# Side-chain changes in a minibinder against a Bacillota acetyltransferase

The binder covers a surface of this Bacillota acetyltransferase made of a helix, a short stretch of strand and several loops. The helix exposes aromatic rings among acidic and amide side chains, while the loops offer backbone groups, an arginine and a phenylalanine.

Target sequence: MQHKGTQILETERLILRPFQATDVEPVFQNWTSDEKVTTYLTWPTHQTLQDTEDYVQFCLQSYSQEKTYRWVIELKENQQPIGDISVVSLDERVQAAELGWVLGSKWWGQGYMPEALEAVTHFLLEEVGCLRITAVHDSENRPSGRVMEKVGMTYEGTLRQAARNNRGFVDIAVYSLLHSDRKSR

Starting binder, 71 residues: MKKRKGAIQLHMGASVEDSVEYAKRNGFDLEPEKIDDDTYEAVYEKEEGKFTFYIDRNDDGSWVLFIKRLR

Co-folded model of the target and the binder:
Amino acid sequence: MQHKGTQILETERLILRPFQATDVEPVFQNWTSDEKVTTYLTWPTHQTLQDTEDYVQFCLQSYSQEKTYRWVIELKENQQPIGDISVVSLDERVQAAELGWVLGSKWWGQGYMPEALEAVTHFLLEEVGCLRITAVHDSENRPSGRVMEKVGMTYEGTLRQAARNNRGFVDIAVYSLLHSDRKSR
Amino acid sequence: MKKRKGAIQLHMGASVEDSVEYAKRNGFDLEPEKIDDDTYEAVYEKEEGKFTFYIDRNDDGSWVLFIKRLR
Repeated sequence: MQHKGTQILETERLILRPFQATDVEPVFQNWTSDEKVTTYLTWPTHQTLQDTEDYVQFCLQSYSQEKTYRWVIELKENQQPIGDISVVSLDERVQAAELGWVLGSKWWGQGYMPEALEAVTHFLLEEVGCLRITAVHDSENRPSGRVMEKVGMTYEGTLRQAARNNRGFVDIAVYSLLHSDRKSR
Repeated sequence: MKKRKGAIQLHMGASVEDSVEYAKRNGFDLEPEKIDDDTYEAVYEKEEGKFTFYIDRNDDGSWVLFIKRLR
């Protein structure tokens, strides 16, 4: 793998870019304070703007490394941050990356996350040199599974009680996308 | 559910090792010190700031990672 860090990516409707200090207020308003968003996540809904500021500062510290892949999803039409997508795990032994993401509930059902994922997976497979991309979801989080299917990921199985999130100990559905899948039809 | 004044929860997992791995993936190579059976701590100091990481055990046996900026 040749790591490049969080390069700016562009799609039809989106700019994918690093977090910046001015994101705190829109990030808080648009997803970190939204209880609908955090149900299946590993961190509680933010209660104050300070909670989100502390999180954004944590994110900003990570960009000095070229192995950091963490994007704000910005909507081109109004420059609103609407969610984020990141590499949550790297396994360089098999050139693999695991993705995680969140989208503000106002923007669900409009194809934004599949659009962002296509750009991120293309970048990781073609520019960084990943051979395998994975994503997992709480087995009860069926909309997340549908997003994974829309971007052409293959279901690999469900791991029983393999994670802890805001629902407790949960089963995890595992999906993957291979570099070789991109040459299929 | 463990809470820490002035800190935010970054992650929860099944073990202390899950929290250490989460921090490492985000650029923080922690060597936590065991404080007691339910608590680990690591101080992290860089030019841009000083942080304490807490890794705390919940009543259900899961572990949570907190970060707090130090003054």

All structures and binding outcomes here are computed predictions, with no measurements behind them. Each design is made from, and compared with, the current lead, which at first is the starting binder. Mutations are always in the binder.

## Design 1: I67->K

I67->K gives a predicted loss. The isoleucine, on strand 5, only grazes target F58, and with lysine the complex cannot be modelled reliably. A charge may be hard to accommodate beside that aromatic ring.

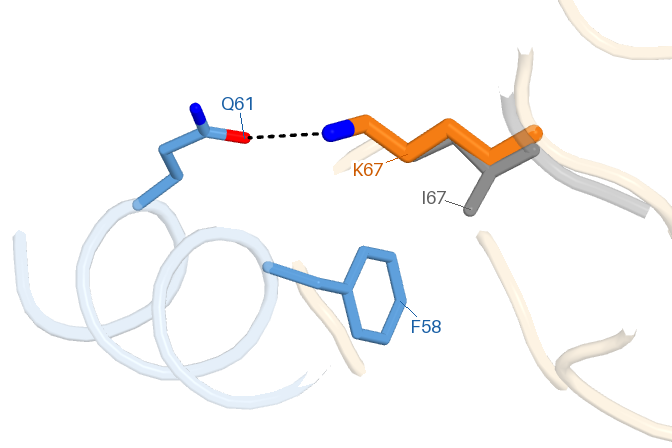
I67->K near target F58 and Q61, with the old side chain gray, the new one orange and target residues blue. These views use one predicted model apiece and draw its polar contacts as dashes; the description keeps to bonds found in a majority of the models.

## Design 2: Q9->I

With Q9->I, predicted affinity is lower. The strand 1 glutamine hydrogen-bonds to the backbone of target T42 and rests against target P44. An isoleucine side chain cannot make that bond, a possible cause, though no dependable bound structure emerges to check it.

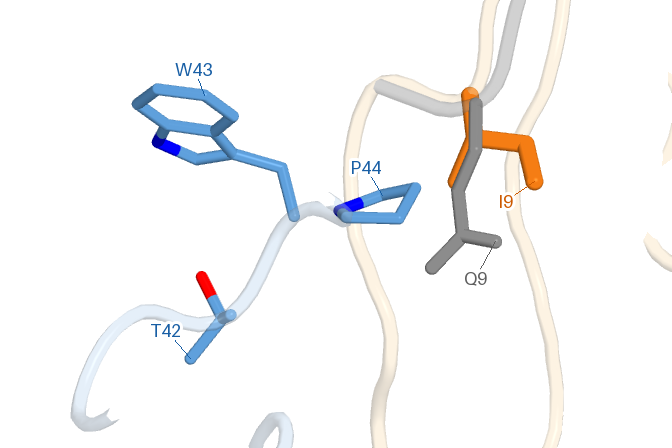
Q9->I beside target T42, W43 and P44.

## Design 3: R69->P

R69->P weakens the modelled interaction. The arginine lies against target Q57, whereas the proline variant has no trustworthy placement on the target. Proline lacks a backbone NH and may distort strand 5.

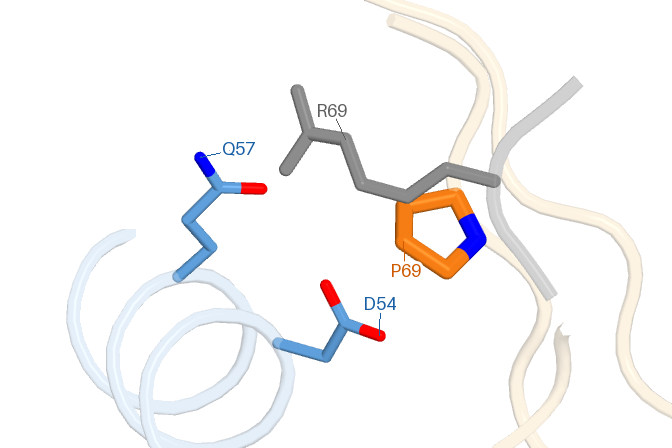
R69->P with target D54 and Q57.

## Design 4: N26->F

N26->F leaves predicted affinity about the same and is not kept. On helix 1, the asparagine touches target F58 and hydrogen-bonds to target R70. Phenylalanine gives up the bond but spreads across target F58, C59, S62 and R70, while binder F53 replaces binder Y22 against F58. Broader packing may offset the lost polar contact.

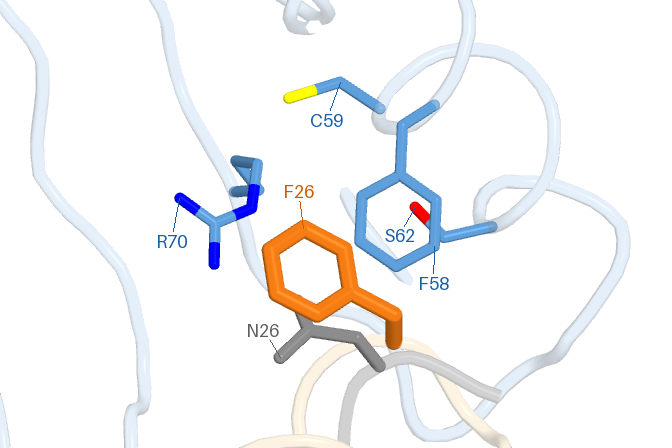
N26->F among target F58, C59, S62 and R70.

## Design 5: D60->N

The modelled interaction is essentially unchanged by D60->N, so the starting binder remains the current lead. This loop residue loses its salt bridge to target R164 but stays against target F169. Binder M12 sheds some packing as other residues gain some. The charge pair appears dispensable here.

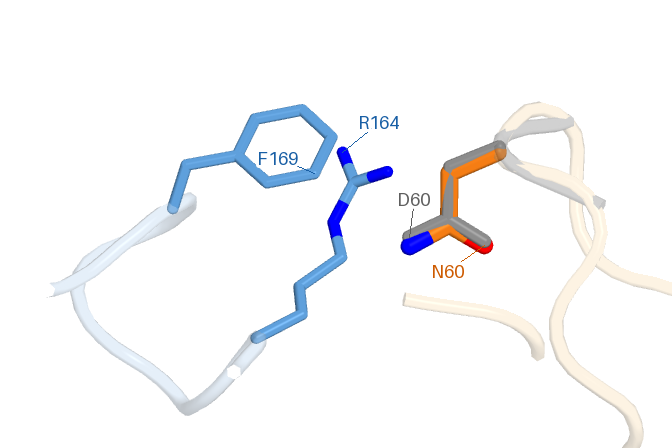
D60->N near target R164 and F169, with the old binder laid onto the new pose.

## Design 6: A14->L

A14->L brings a large predicted gain and becomes the current lead. The loop alanine has no lasting target contact, whereas leucine reaches target F169. Covering that ring with a nonpolar side chain probably outweighs the lost hydrogen bond from binder S62 to target R164.

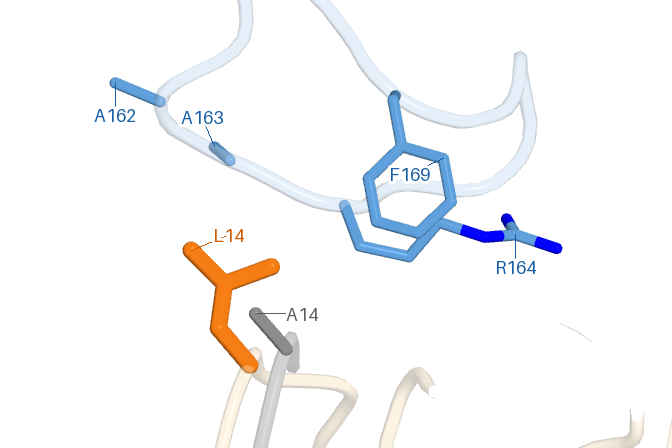
A14->L with target A162, A163, R164 and F169.

## Design 7: Q9->P/R25->N

The Q9->P/R25->N design is predicted to bind more weakly. Proline still meets target P44 but loses target W43 and the hydrogen bond to the target T42 backbone. On helix 1, asparagine preserves the arginine's contacts with target V88 and S89, including the bond to the V88 backbone. The contacts cast suspicion on proline, but this pair cannot separate the effects.

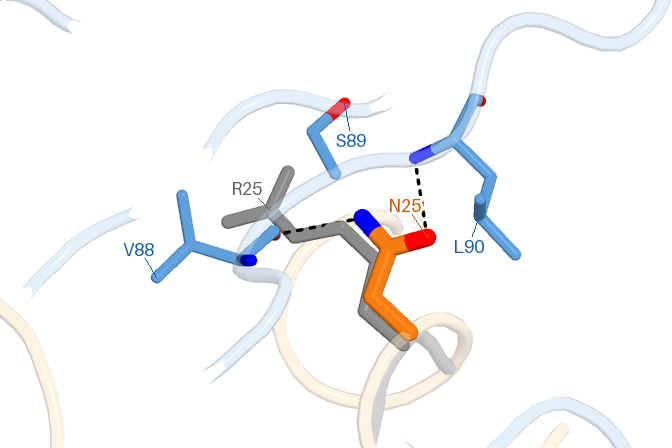
R25->N beside target V88, S89 and L90.

## Design 8: K46->N

Predicted affinity is far lower with K46->N. The strand 3 lysine skims target Q61 and S64, and asparagine skims only Q61. Binder M1 also gains a contact with target R164. These small shifts do not explain so large a loss.

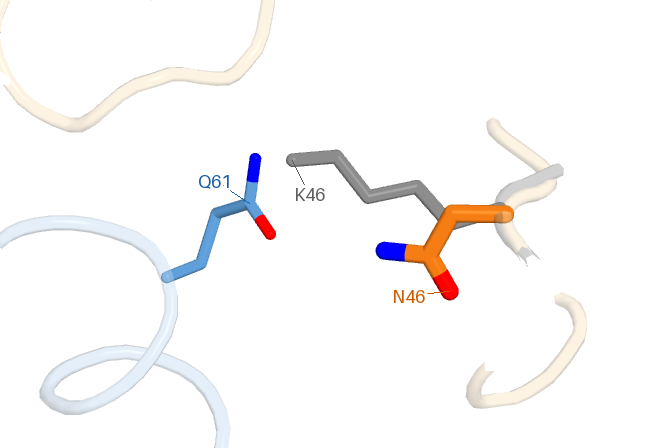
K46->N near target Q61, with the old binder superimposed on the new pose.

## Design 9: G49->V

G49->V strengthens the modelled interaction and joins L14 in the current lead. The strand 4 glycine has no steady partner on the target, while valine leans against target Q61. Its branched side chain may also stabilize the strand, as valine generally suits sheets better than glycine does.

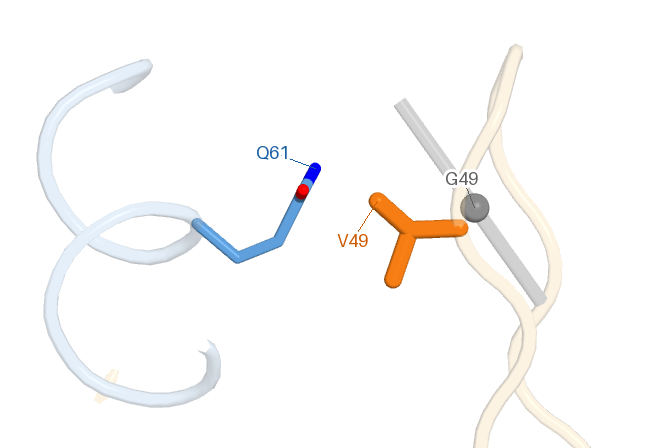
G49->V beside target Q61.

## Design 10: Q9->W

A large predicted loss follows Q9->W. Like glutamine, tryptophan bonds to the target T42 backbone and touches target W43 and P44. Elsewhere, however, binder R69 loses its salt bridges to target E53 and D54. The bulky ring may shift how the binder sits, so preserved local contacts can mislead.

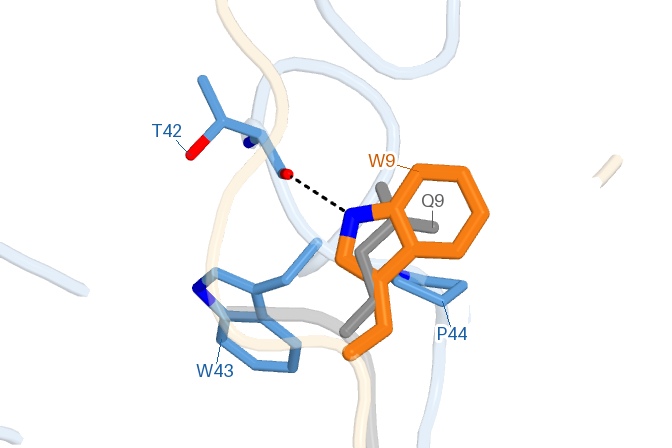
Q9->W with target T42, W43 and P44.

## Design 11: K46->Q

K46->Q makes little difference to predicted affinity and is set aside. A glancing contact with target S64 gives way to an equally faint one with target Q61, suggesting that neither side chain contributes much directly.

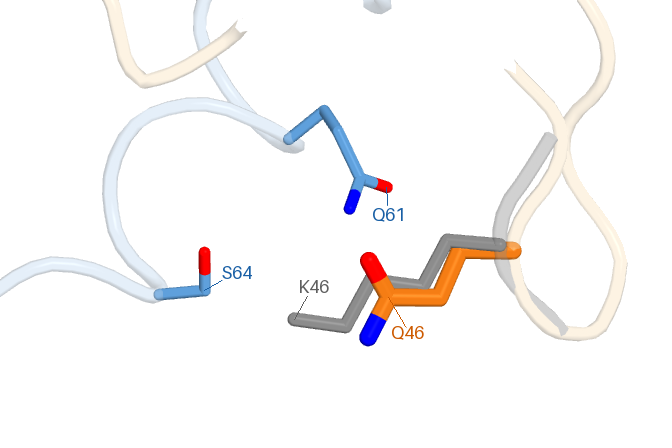
K46->Q near target Q61 and S64.

## Design 12: R25->N

With R25->N alone, the design is predicted to bind more tightly and becomes the current lead, retaining L14 and V49. Both side chains contact target V88 and S89, but arginine here hydrogen-bonds to S89, while asparagine bonds to the V88 backbone. The shorter side chain may cost less flexibility to hold in place. This further implicates proline in design 7, although that design lacks V49.

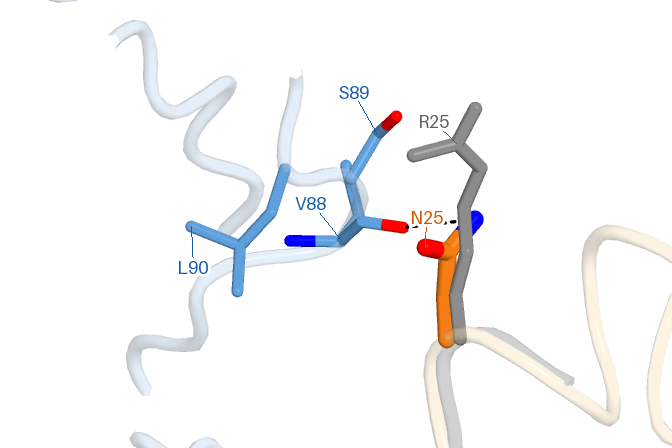
R25->N with target V88, S89 and L90.

## Design 13: L10->F/F53->G

The modelled interaction gets much weaker with L10->F/F53->G. On strand 1, phenylalanine meets target Y55 and F58 just as leucine does. On strand 4, glycine removes a contact with F58. Binder Y44 and F51 also lose their contacts with target Q61, and binder R69 its salt bridge to target E53. A cavity at position 53 is a plausible cause, but crowding at position 10 cannot be excluded.

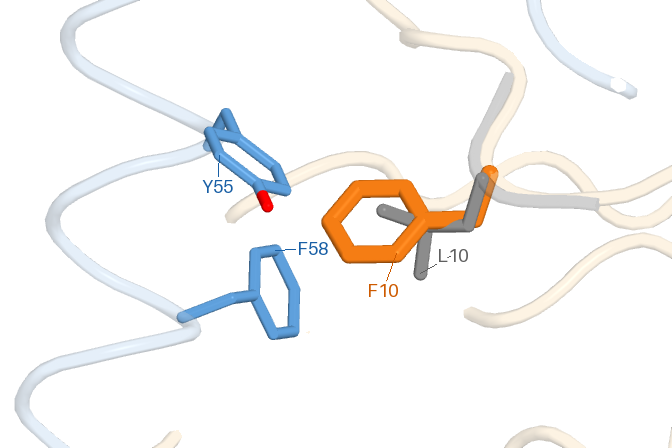
L10->F beside target Y55 and F58.

## Design 14: L14->Y

L14->Y sharply lowers predicted affinity. Leucine sits against target F169, but tyrosine finds no stable contact. The backbone hydrogen bond between binder M12 and target T42 disappears, as does the bond from binder N25 to target V88. The larger, more polar ring seems to fit poorly and unsettle the wider interface.

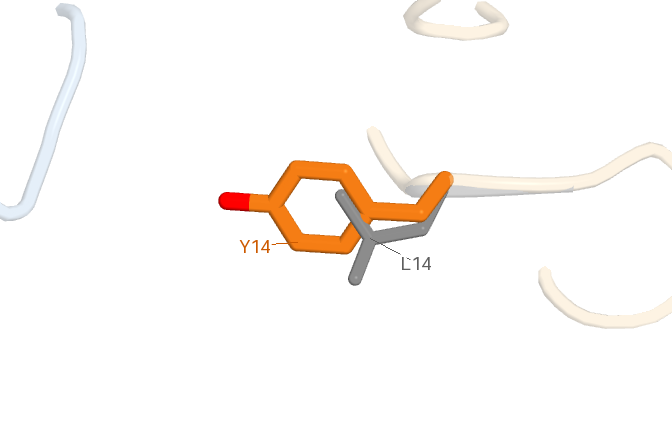
L14->Y with the old binder laid onto the new pose and no target residue close enough to draw.

## Design 15: K46->N/I67->L

K46->N/I67->L yields a predicted gain, and both mutations enter the current lead. Where lysine only brushes target Q61, asparagine now hydrogen-bonds to it, as does binder E48. Leucine keeps the isoleucine's contact with target F58, and binder R69 adds packing against target D54.

K46->N alone gives a large predicted loss in design 8, so its effect may depend on its surroundings, which now include N25, V49 and L67. With I67->L untested alone, neither mutation can take the credit.

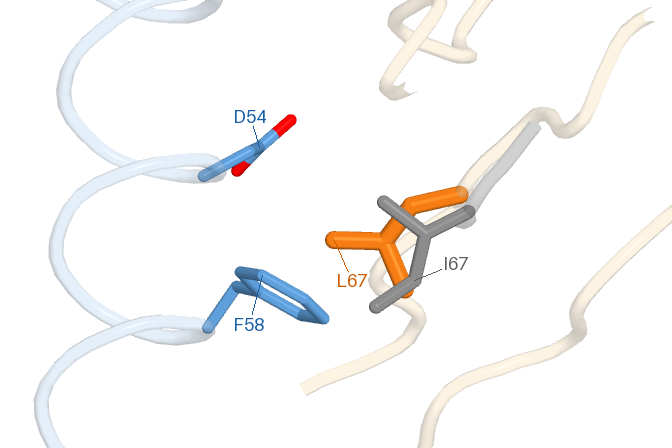
I67->L near target D54 and F58.

## Design 16: H11->L/S62->D

The H11->L/S62->D design is predicted to bind far more weakly. Position 11, on strand 1, has only marginal contact with target T42 either way. On strand 5, aspartate keeps the serine's contact with target R164 and adds a salt bridge, while binder D60 parts from target F169. Repulsion between binder D60 and D62 could be responsible, as could removing the histidine.

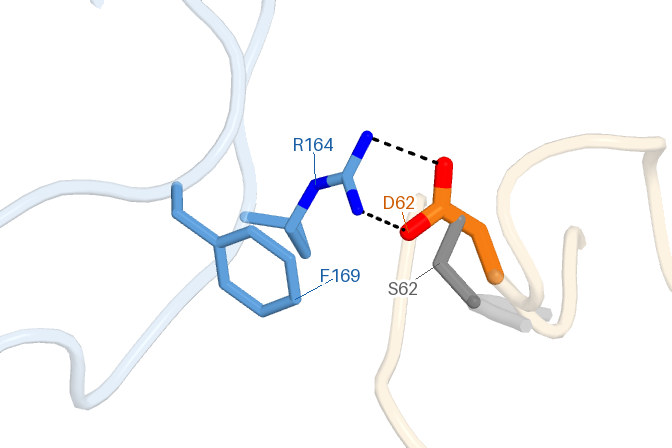
S62->D beside target R164 and F169.

## The best design: A14->L/R25->N/K46->N/G49->V/I67->L

Design 15 is the best overall, with a confidently modelled interface and far higher predicted affinity than the start.

Final sequence: MKKRKGAIQLHMGLSVEDSVEYAKNNGFDLEPEKIDDDTYEAVYENEEVKFTFYIDRNDDGSWVLFLKRLR

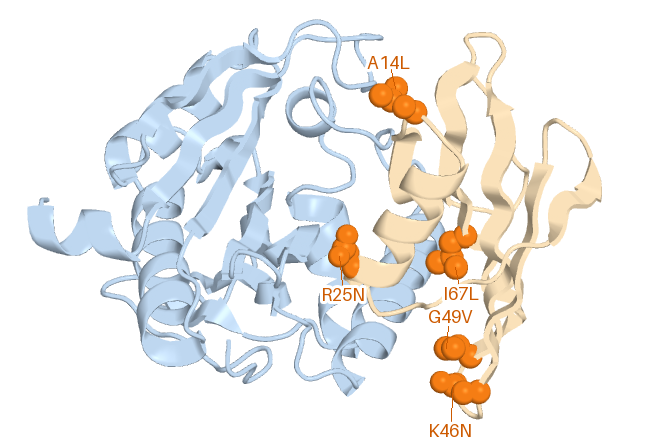
The final complex, with the target pale blue, the binder pale orange and side chains that differ from the start as orange spheres.

## What this target wants from a binder

The predictions favor nonpolar cover for the target's exposed rings. Binder L10, F28, F51, F53 and L67 surround target F58, while binder I8 and L10 meet target Y55. Against target F169, leucine at binder position 14 does much better than alanine or tyrosine. Valine at 49 adds useful packing against target Q61.

For polar contacts, the models favor amides: binder Q9 to the target T42 backbone, and binder N25 to the target V88 backbone. Binder N46 and E48 bond to target Q61, though N46 is supported only in its final setting. Binder R69 complements the acidic target E53 and D54. Position 26 accepts asparagine or phenylalanine, and position 60 aspartate or asparagine.

The predictions argue against isoleucine, tryptophan and probably proline at binder position 9, lysine at 67 and proline at 69. They also disfavor the pairs L10->F/F53->G and H11->L/S62->D, the latter despite its added salt bridge.